Side-chain substitutions in a minibinder against a bacterial SET domain-containing protein

The target was a SET domain-containing protein from bacteria.

Target sequence: MLLCKTILEKSPIHGIGVFAACDIPKGTVIWEFTDGFDQEISAGLIEGLPAPARDCILKYAYRKPDSDLYVHCADDTRFFNHSENPTITSTSVDGPDIAACDIRAGEELTIDYRSYDADWERKLRSF

Starting binder sequence: GADYKNLGENPEERRSDILELLRALSEEISMSESALAYYQSRLAEAKRNAEDYSKLEKAVLRAKEFIASEREQVEELERLL

Predicted complex (target, then binder):
């Protein structure tokens, strides 16, 4: 679940991005998995879905490394764009995402997909 | 209100960019409403089976709050058209 105010806006990186609505100090927790809001979904369950629903989930859900589990976020985190110099850092596979630097209102929130998503290569090829 | 600094400078480009944002938010709201309907169905089932439903109630509430926030942004963007 996002723990700070954001907006969706056109991104100079790609398509639509998530932007800070307020100043965010370095080290602030921006996102954490929230039980009952975000969902872990097994690969078996996803494979049992009709292809359109499966493709939609796989477009946005991330796959935990060395796991059959996908994480589906119920908020705008699905629009985080990739950057090799991200404003957000994943602290661990199951840990929160934090501000890697001071972020000003109006700056884009970006994350290195390679740090948390086992499907990062496939997703970057589709952009 | 939000400051949309990356929108096109001329009126036609700006309108096109706003419409693209509205389409993305509409898709997002549709997905969030489907998630809400799913949690509401699970909540009703848990109540019928006398199961612990406290987490499901939180999921329903948070999904409603998120959808409300997205709809507020839709209204804001519609006023900028």
């Amino acid at each position: 679940m996002l723990l700070c105010k954001t907006i969706l806006e056109k991104s100079p990186i790609h398509g639509i991005g998530v932007f800070a609505a307020c100043d965010i100090p370095k080290g602030t927790v921006i996102w954490e998995f929230t039980d009952g809001f975000d969902q872990e979904i097994s690969a078996g369950l996803i494979e049992g879905l009709p292809a359109p629903a499966r493709d939609c989930i796989l477009k946005y859900a991330y796959r935990k490394p060395d796991s059959d589990l996908y994480v589906h976020c119920a908020d705008d985190t699905r629009f985080f764009n990739h950057s090799e110099n991200p404003t957000i850092t994943s602290t661990s596979v199951d840990g929160p995402d934090i501000a890697a630097c001071d972020i000003r209102a109006g700056e884009e929130l970006t994350i290195d997909y390679r740090s948390y998503d086992a499907d990062w290569e496939r997703k970057l090829r589709s952009f | 209100g939000a400051d949309y600094k990356n929108l096109g400078e001329n009126p036609e480009e700006r309108r096109s960019d706003i419409l693209e944002l509205l389409r993305a938010l509409s898709e997002e709201i549709s997905m969030s409403e489907s998630a809400l309907a799913y949690y509401q169905s699970r909540l009703a089932e848990a109540k019928r089976n006398a199961e612990d439903y406290s987490k499901l109630e939180k999921a329903v509430l948070r999904a409603k709050e998120f959808i409300a926030s997205e709809r507020e942004q839709v209204e804001e963007l519609e006023r900028l058209l």

All structures and outcomes described here were predicted by computation, and none was measured.

Trial 1. In the presence of L21M, predicted binding appeared diminished relative to the parent sequence (the best design so far, here the starting binder). Leu21, in the binder's first helix, lay against target Glu9 and Ile16. Methionine kept both neighbours and also reached Lys10, so no lost contact explained the result. Branched leucine may simply have fitted better than a more flexible chain, and it was retained.

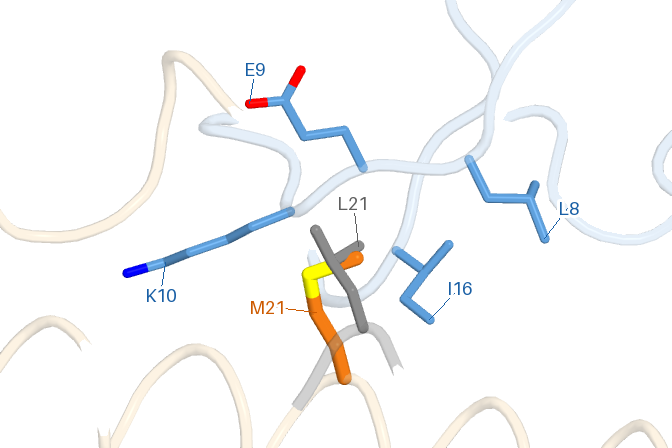
L21M beside target Leu8, Glu9, Lys10 and Ile16, with the old side chain gray, the new one orange and target residues blue. The close-ups each come from a single predicted structure, whose polar contacts are dashed; only those that persist from model to model count as bonds in the text.

Trial 2. Computed affinity following F66Y, in the second helix, turned out lower. Binder Phe66 rested on target Asp75 and Asp76; tyrosine also touched Ala74 and hydrogen-bonded to the backbone and side chain of Asp76. Among several changes elsewhere, binder Asn6 stopped packing against target Lys10. The new bonds may not have repaid the cost of stripping water from the hydroxyl, and Phe66 stayed.

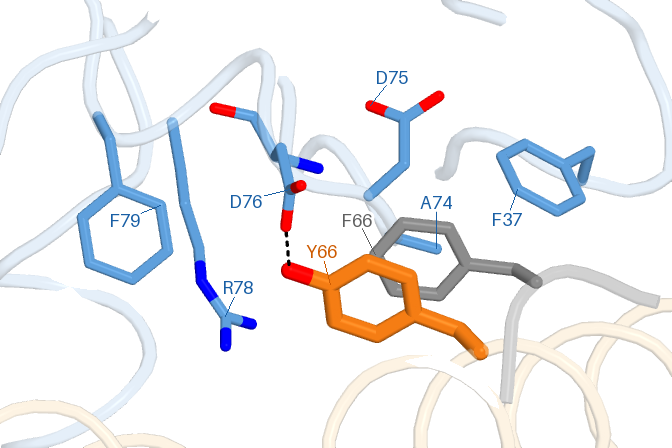
F66Y with target Phe37, Ala74, Asp75, Asp76, Arg78 and Phe79.

Trial 3. Set against the parent sequence, R62N underperformed it in the prediction and was dropped. Arg62, in the binder's second helix, touched target Met1, whereas the shorter asparagine met target Phe37 and hydrogen-bonded to its backbone. Binder Tyr39 lost its own bond to that backbone, suggesting that one polar contact had merely replaced another while the reach to Met1 was given up.

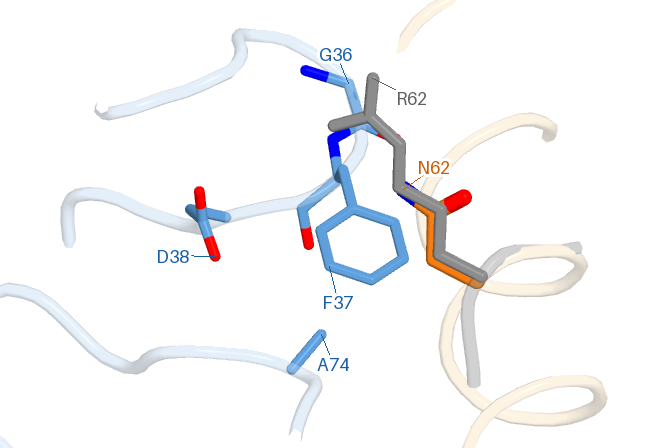
R62N near target Gly36, Phe37, Asp38 and Ala74, with the old binder laid onto the new pose.

Trial 4. K5H, within the binder's N-terminal loop, was predicted to disfavor binding. Both residues made a main-chain hydrogen bond to target Glu9, but histidine only leaned on target Gly106, where lysine had bonded to the backbone. Binder Asn6 also lost its packing with target Lys10. Lysine's long, amine-tipped chain probably reached the backbone carbonyl more easily, and it was kept.

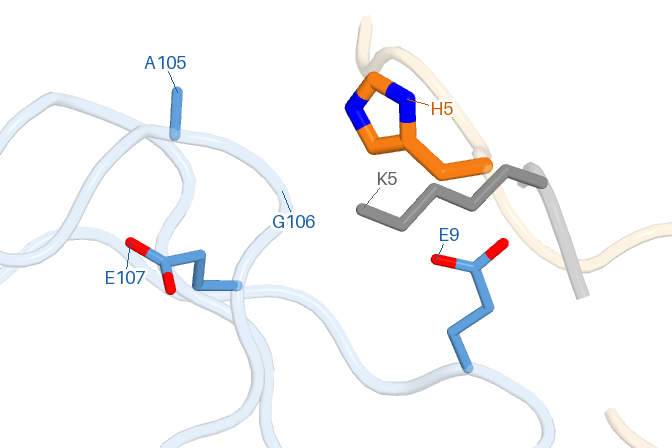
K5H beside target Glu9, Ala105, Gly106 and Glu107.

Trial 5. With A24M present, modelled binding appeared weaker. Ala24, in the binder's first helix, only grazed target Ile16 and Phe79. Methionine pressed against Gly15 and Ile16, and the binder shifted. Although new contacts formed, binder Asn6 and Asp17 no longer packed against target Lys10, and binder Leu21 left target Ile16. The added bulk seemed to displace more useful contacts than it supplied, so alanine remained.

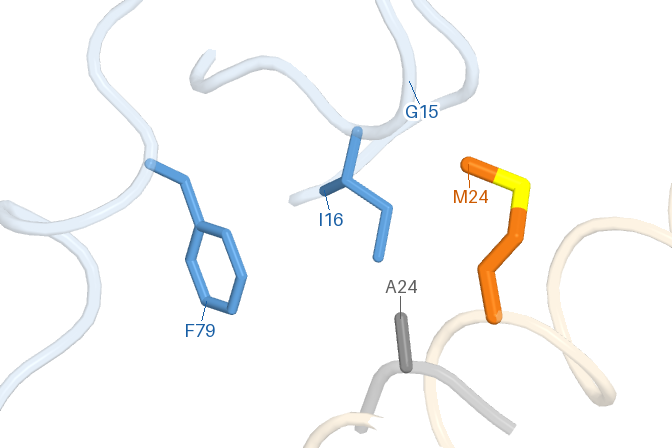
A24M with target Gly15, Ile16 and Phe79.

Trial 6. Predicted affinity following A2F turned out higher. In the binder's N-terminal loop, Ala2 had touched only target Ile7, while phenylalanine spread across Ile7, Glu9, Phe19 and Gly106. The pose adjusted, bringing binder Tyr4, Glu20 and Ala24 against target Ile7, Ile16 and Phe79, respectively, although binder Lys5 lost its bond to target Gly106. The ring plausibly covered a partly hydrophobic patch beyond alanine's reach. A2F was carried into the parent sequence.

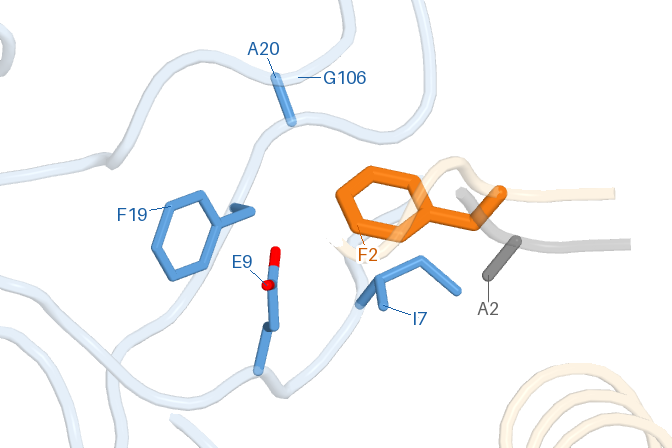
A2F among target Ile7, Glu9, Phe19, Ala20 and Gly106.

Trial 7. Compared with the new parent sequence, Y4F fell far behind in the prediction and was discarded. Tyr4, in the same binder loop, lay on target Ile7 and Glu9, but the variant could not be placed reliably on the target. Only a hydroxyl had been removed, which suggested that the ring's polar tip mattered, although tyrosine's contacts did not reveal why.

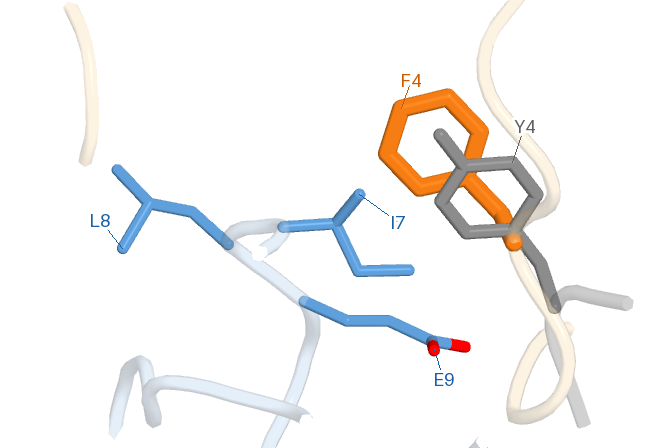
Y4F beside target Ile7, Leu8 and Glu9.

Trial 8. N6P, within that loop, was computed to disfavor binding strongly. Binder Asn6 nestled against target Glu9 and Lys10, hydrogen-bonding to Glu9 through both main chain and side chain, and also to the backbone of Lys10. The variant yielded no dependable binding arrangement. Proline lacks both a backbone amide hydrogen and a polar side chain, so it probably could not sustain this network. Asn6 was retained.

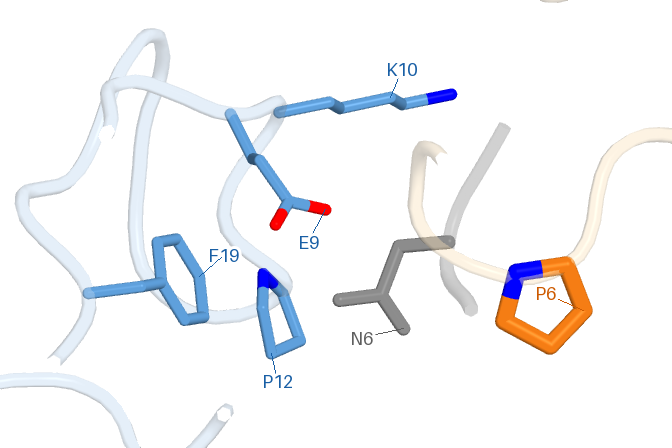
N6P with target Glu9, Lys10, Pro12 and Phe19.

Trial 9. In the presence of E72W, predicted binding appeared diminished. Glu72, in the binder's second helix, had no consistent partner on the target. Tryptophan reached target Ile7, but binder Phe2 lost target Phe19, and binder Tyr38 lost target Gly36. Since the binder's loop already covered Ile7, another large ring may have disturbed the existing fit. The substitution was set aside.

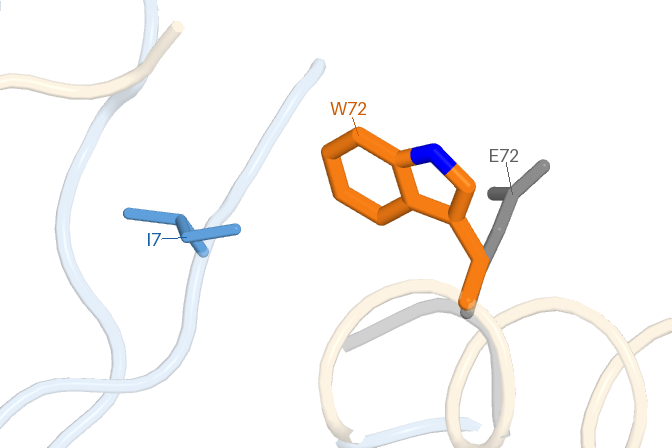
E72W near target Ile7, with the old binder superimposed on the new pose.

Trial 10. Modelled affinity following Y4N turned out far lower. Binder Tyr4 had covered target Ile7 and Glu9, whereas asparagine left no trustworthy pose to inspect. Taken with Y4F, this suggested that neither a plain ring nor a small polar group sufficed. Tyrosine, which combines an aromatic surface with a distant hydroxyl, stayed in place.

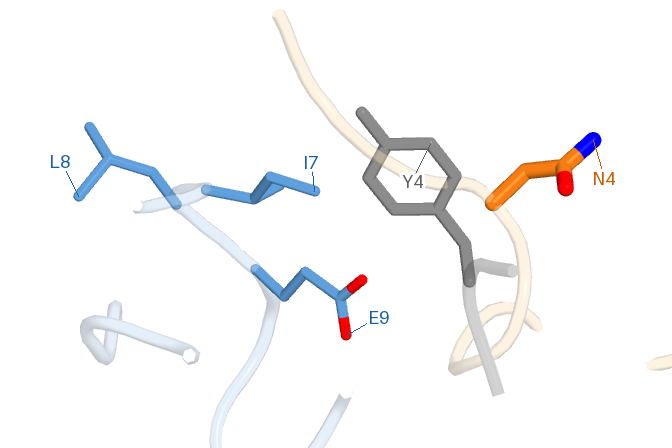
Y4N beside target Ile7, Leu8 and Glu9.

Trial 11. In predicted standing, E72D roughly matched the parent sequence and was not adopted. Neither glutamate nor aspartate at this second-helix position held a persistent contact with the target. Shortening the side chain while keeping its charge presumably left the interface much as it was.

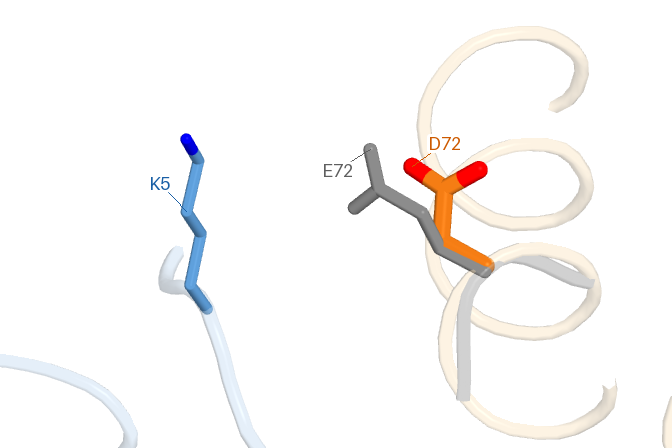
E72D with target Lys5.

Trial 12. Y39L, within the binder's first helix, was predicted to favor binding greatly. Tyr39 sat against target Gly36 and Phe37 and hydrogen-bonded to the backbone of Asp35. Leucine gave up the bond and kept both packing partners, so the contacts alone did not explain so large a gain. A compact aliphatic group may have settled better against this target loop, with no hydroxyl to accommodate. Y39L joined A2F in the parent sequence.

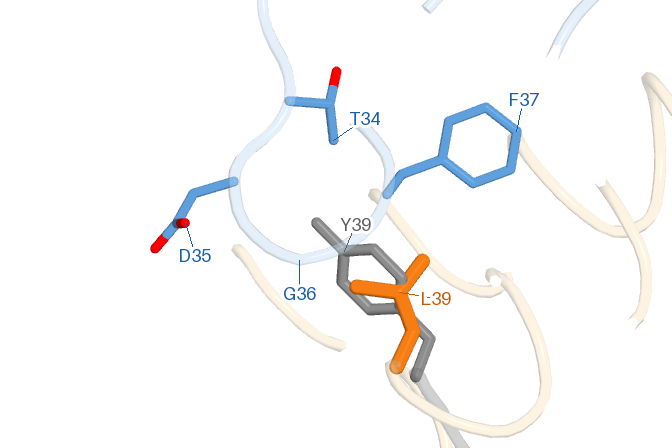
Y39L beside target Thr34, Asp35, Gly36 and Phe37.

Trial 13. With D17E present, computed binding appeared essentially unaffected. Asp17, in the binder's first helix, lay against target Lys10 and formed a salt bridge with it, and glutamate did the same. The flexible lysine could probably meet a carboxylate at either length. The parent sequence kept aspartate.

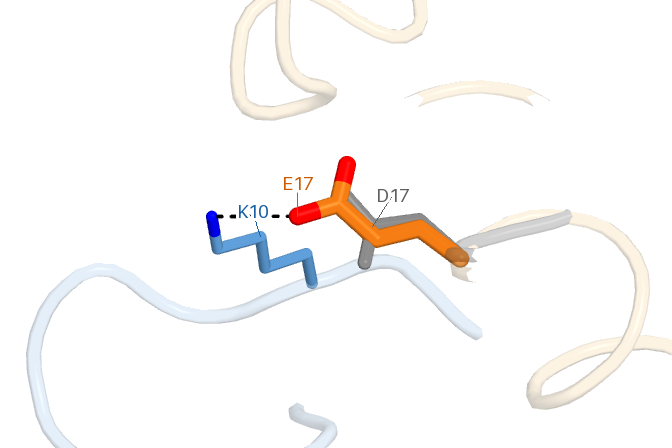
D17E with target Lys10.

Trial 14. Predicted affinity following L7E turned out lower. Leu7, in the binder's loop, only brushed target Glu9 and Lys10, and glutamate found no lasting partner. Two hydrogen bonds to the target backbone appeared elsewhere, but binder Phe2 lost target Glu9, Phe19 and Gly106. A negative charge near target Glu9 may have unsettled the loop and thereby moved the ring. Leu7 was kept.

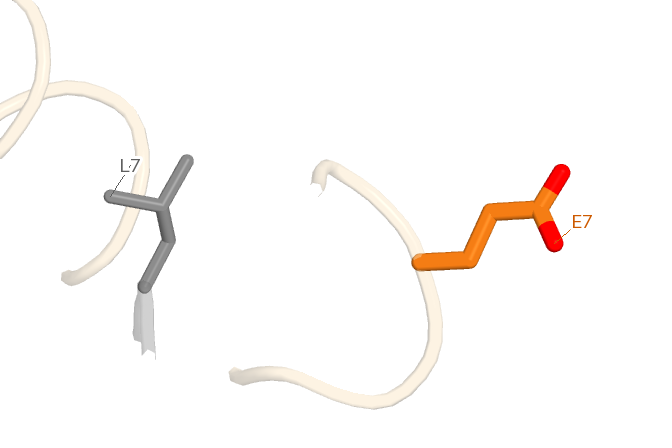
L7E, with the old binder laid onto the new pose and no target residue near enough to draw.

Trial 15. Against the parent sequence, L21A underperformed by a wide predicted margin and was rejected. Binder Leu21 now contacted target Leu8, Glu9 and Ile16, and with alanine no convincing placement emerged. A methyl group probably left this largely hydrophobic site underfilled. Together with L21M, the result pointed to a need for both the bulk and the shape of leucine.

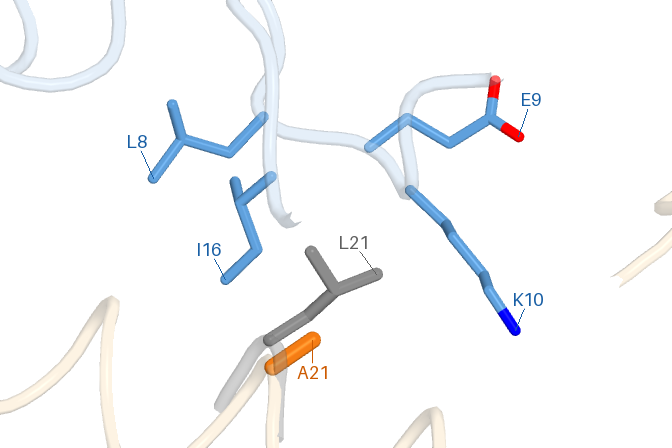
L21A near target Leu8, Glu9, Lys10 and Ile16, with the variant laid onto the earlier design's pose.

Trial 16. E28T, within the first helix, was computed to favor binding. Binder Glu28 touched target Asp76, Arg78 and Phe79, forming a salt bridge with Arg78 but holding its negative charge close to Asp76. Threonine lay against Asp75 and Asp76 and hydrogen-bonded to both Asp76 and Arg78. Among other adjustments, binder Glu20 gained a salt bridge to target Lys10. A neutral hydroxyl, able to donate and accept hydrogen bonds, likely suited this patch of mixed charge better. E28T was carried forward.

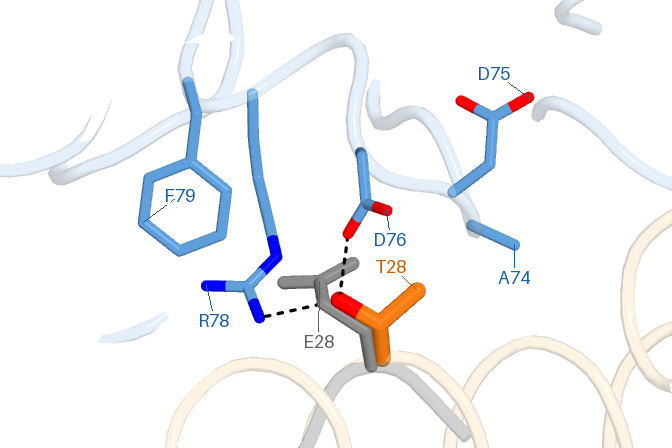
E28T among target Ala74, Asp75, Asp76, Arg78 and Phe79.

Trial 17. In the presence of S32A, predicted binding appeared little changed. Ser32, in the binder's first helix, touched target Phe37 and bonded to the backbone of target Ala74 through both its main chain and its hydroxyl. Alanine kept only the Phe37 contact, suggesting that those bonds offered little net advantage over bonds to water. Serine remained.

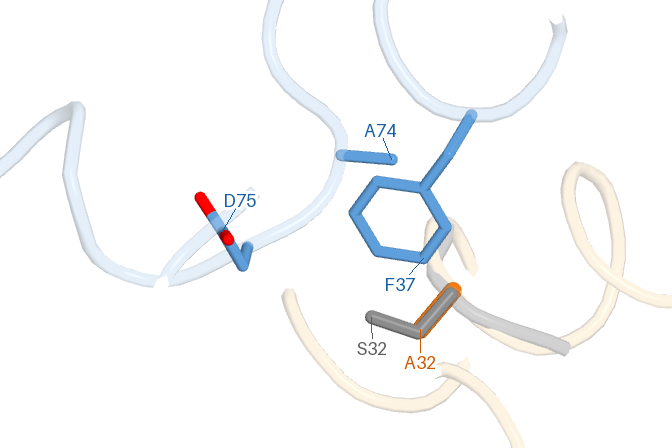
S32A beside target Phe37, Ala74 and Asp75.

The best design in the series combined A2F, E28T and Y39L. It ranked far above the starting binder, and its interface was predicted with confidence.

Final binder sequence: GFDYKNLGENPEERRSDILELLRALSETISMSESALAYLQSRLAEAKRNAEDYSKLEKAVLRAKEFIASEREQVEELERLL

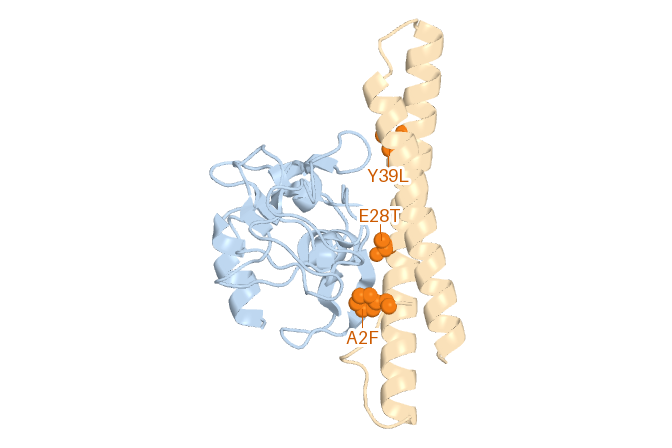
The whole final complex, with the target pale blue, the binder pale orange and the side chains that differ from the start as orange spheres.

Against this target, the predictions favor a binder loop lying along target Ile7 to Lys10, with a large hydrophobic ring at binder position 2, tyrosine at 4 and hydrogen-bonding asparagine at 6, supported by Lys5 and Leu7. In the first helix they favor leucine at 21 against target Leu8 and Ile16, a small residue at 24, neutral threonine at 28 beside target Asp76 and Arg78, and leucine at 39 against target Gly36 and Phe37. Either acidic residue serves at binder position 17 opposite target Lys10, and either serine or alanine at 32. In the second helix, Arg62 and Phe66 are preferred to the replacements tried.

The predictions argue most strongly against replacing binder Tyr4, putting proline at 6 or shrinking Leu21. They also disfavor extra bulk at binder positions 24 and 72, and glutamate at 7 or 28. Overall, they favor side chains that fit the local shape and charge over those that merely add contacts.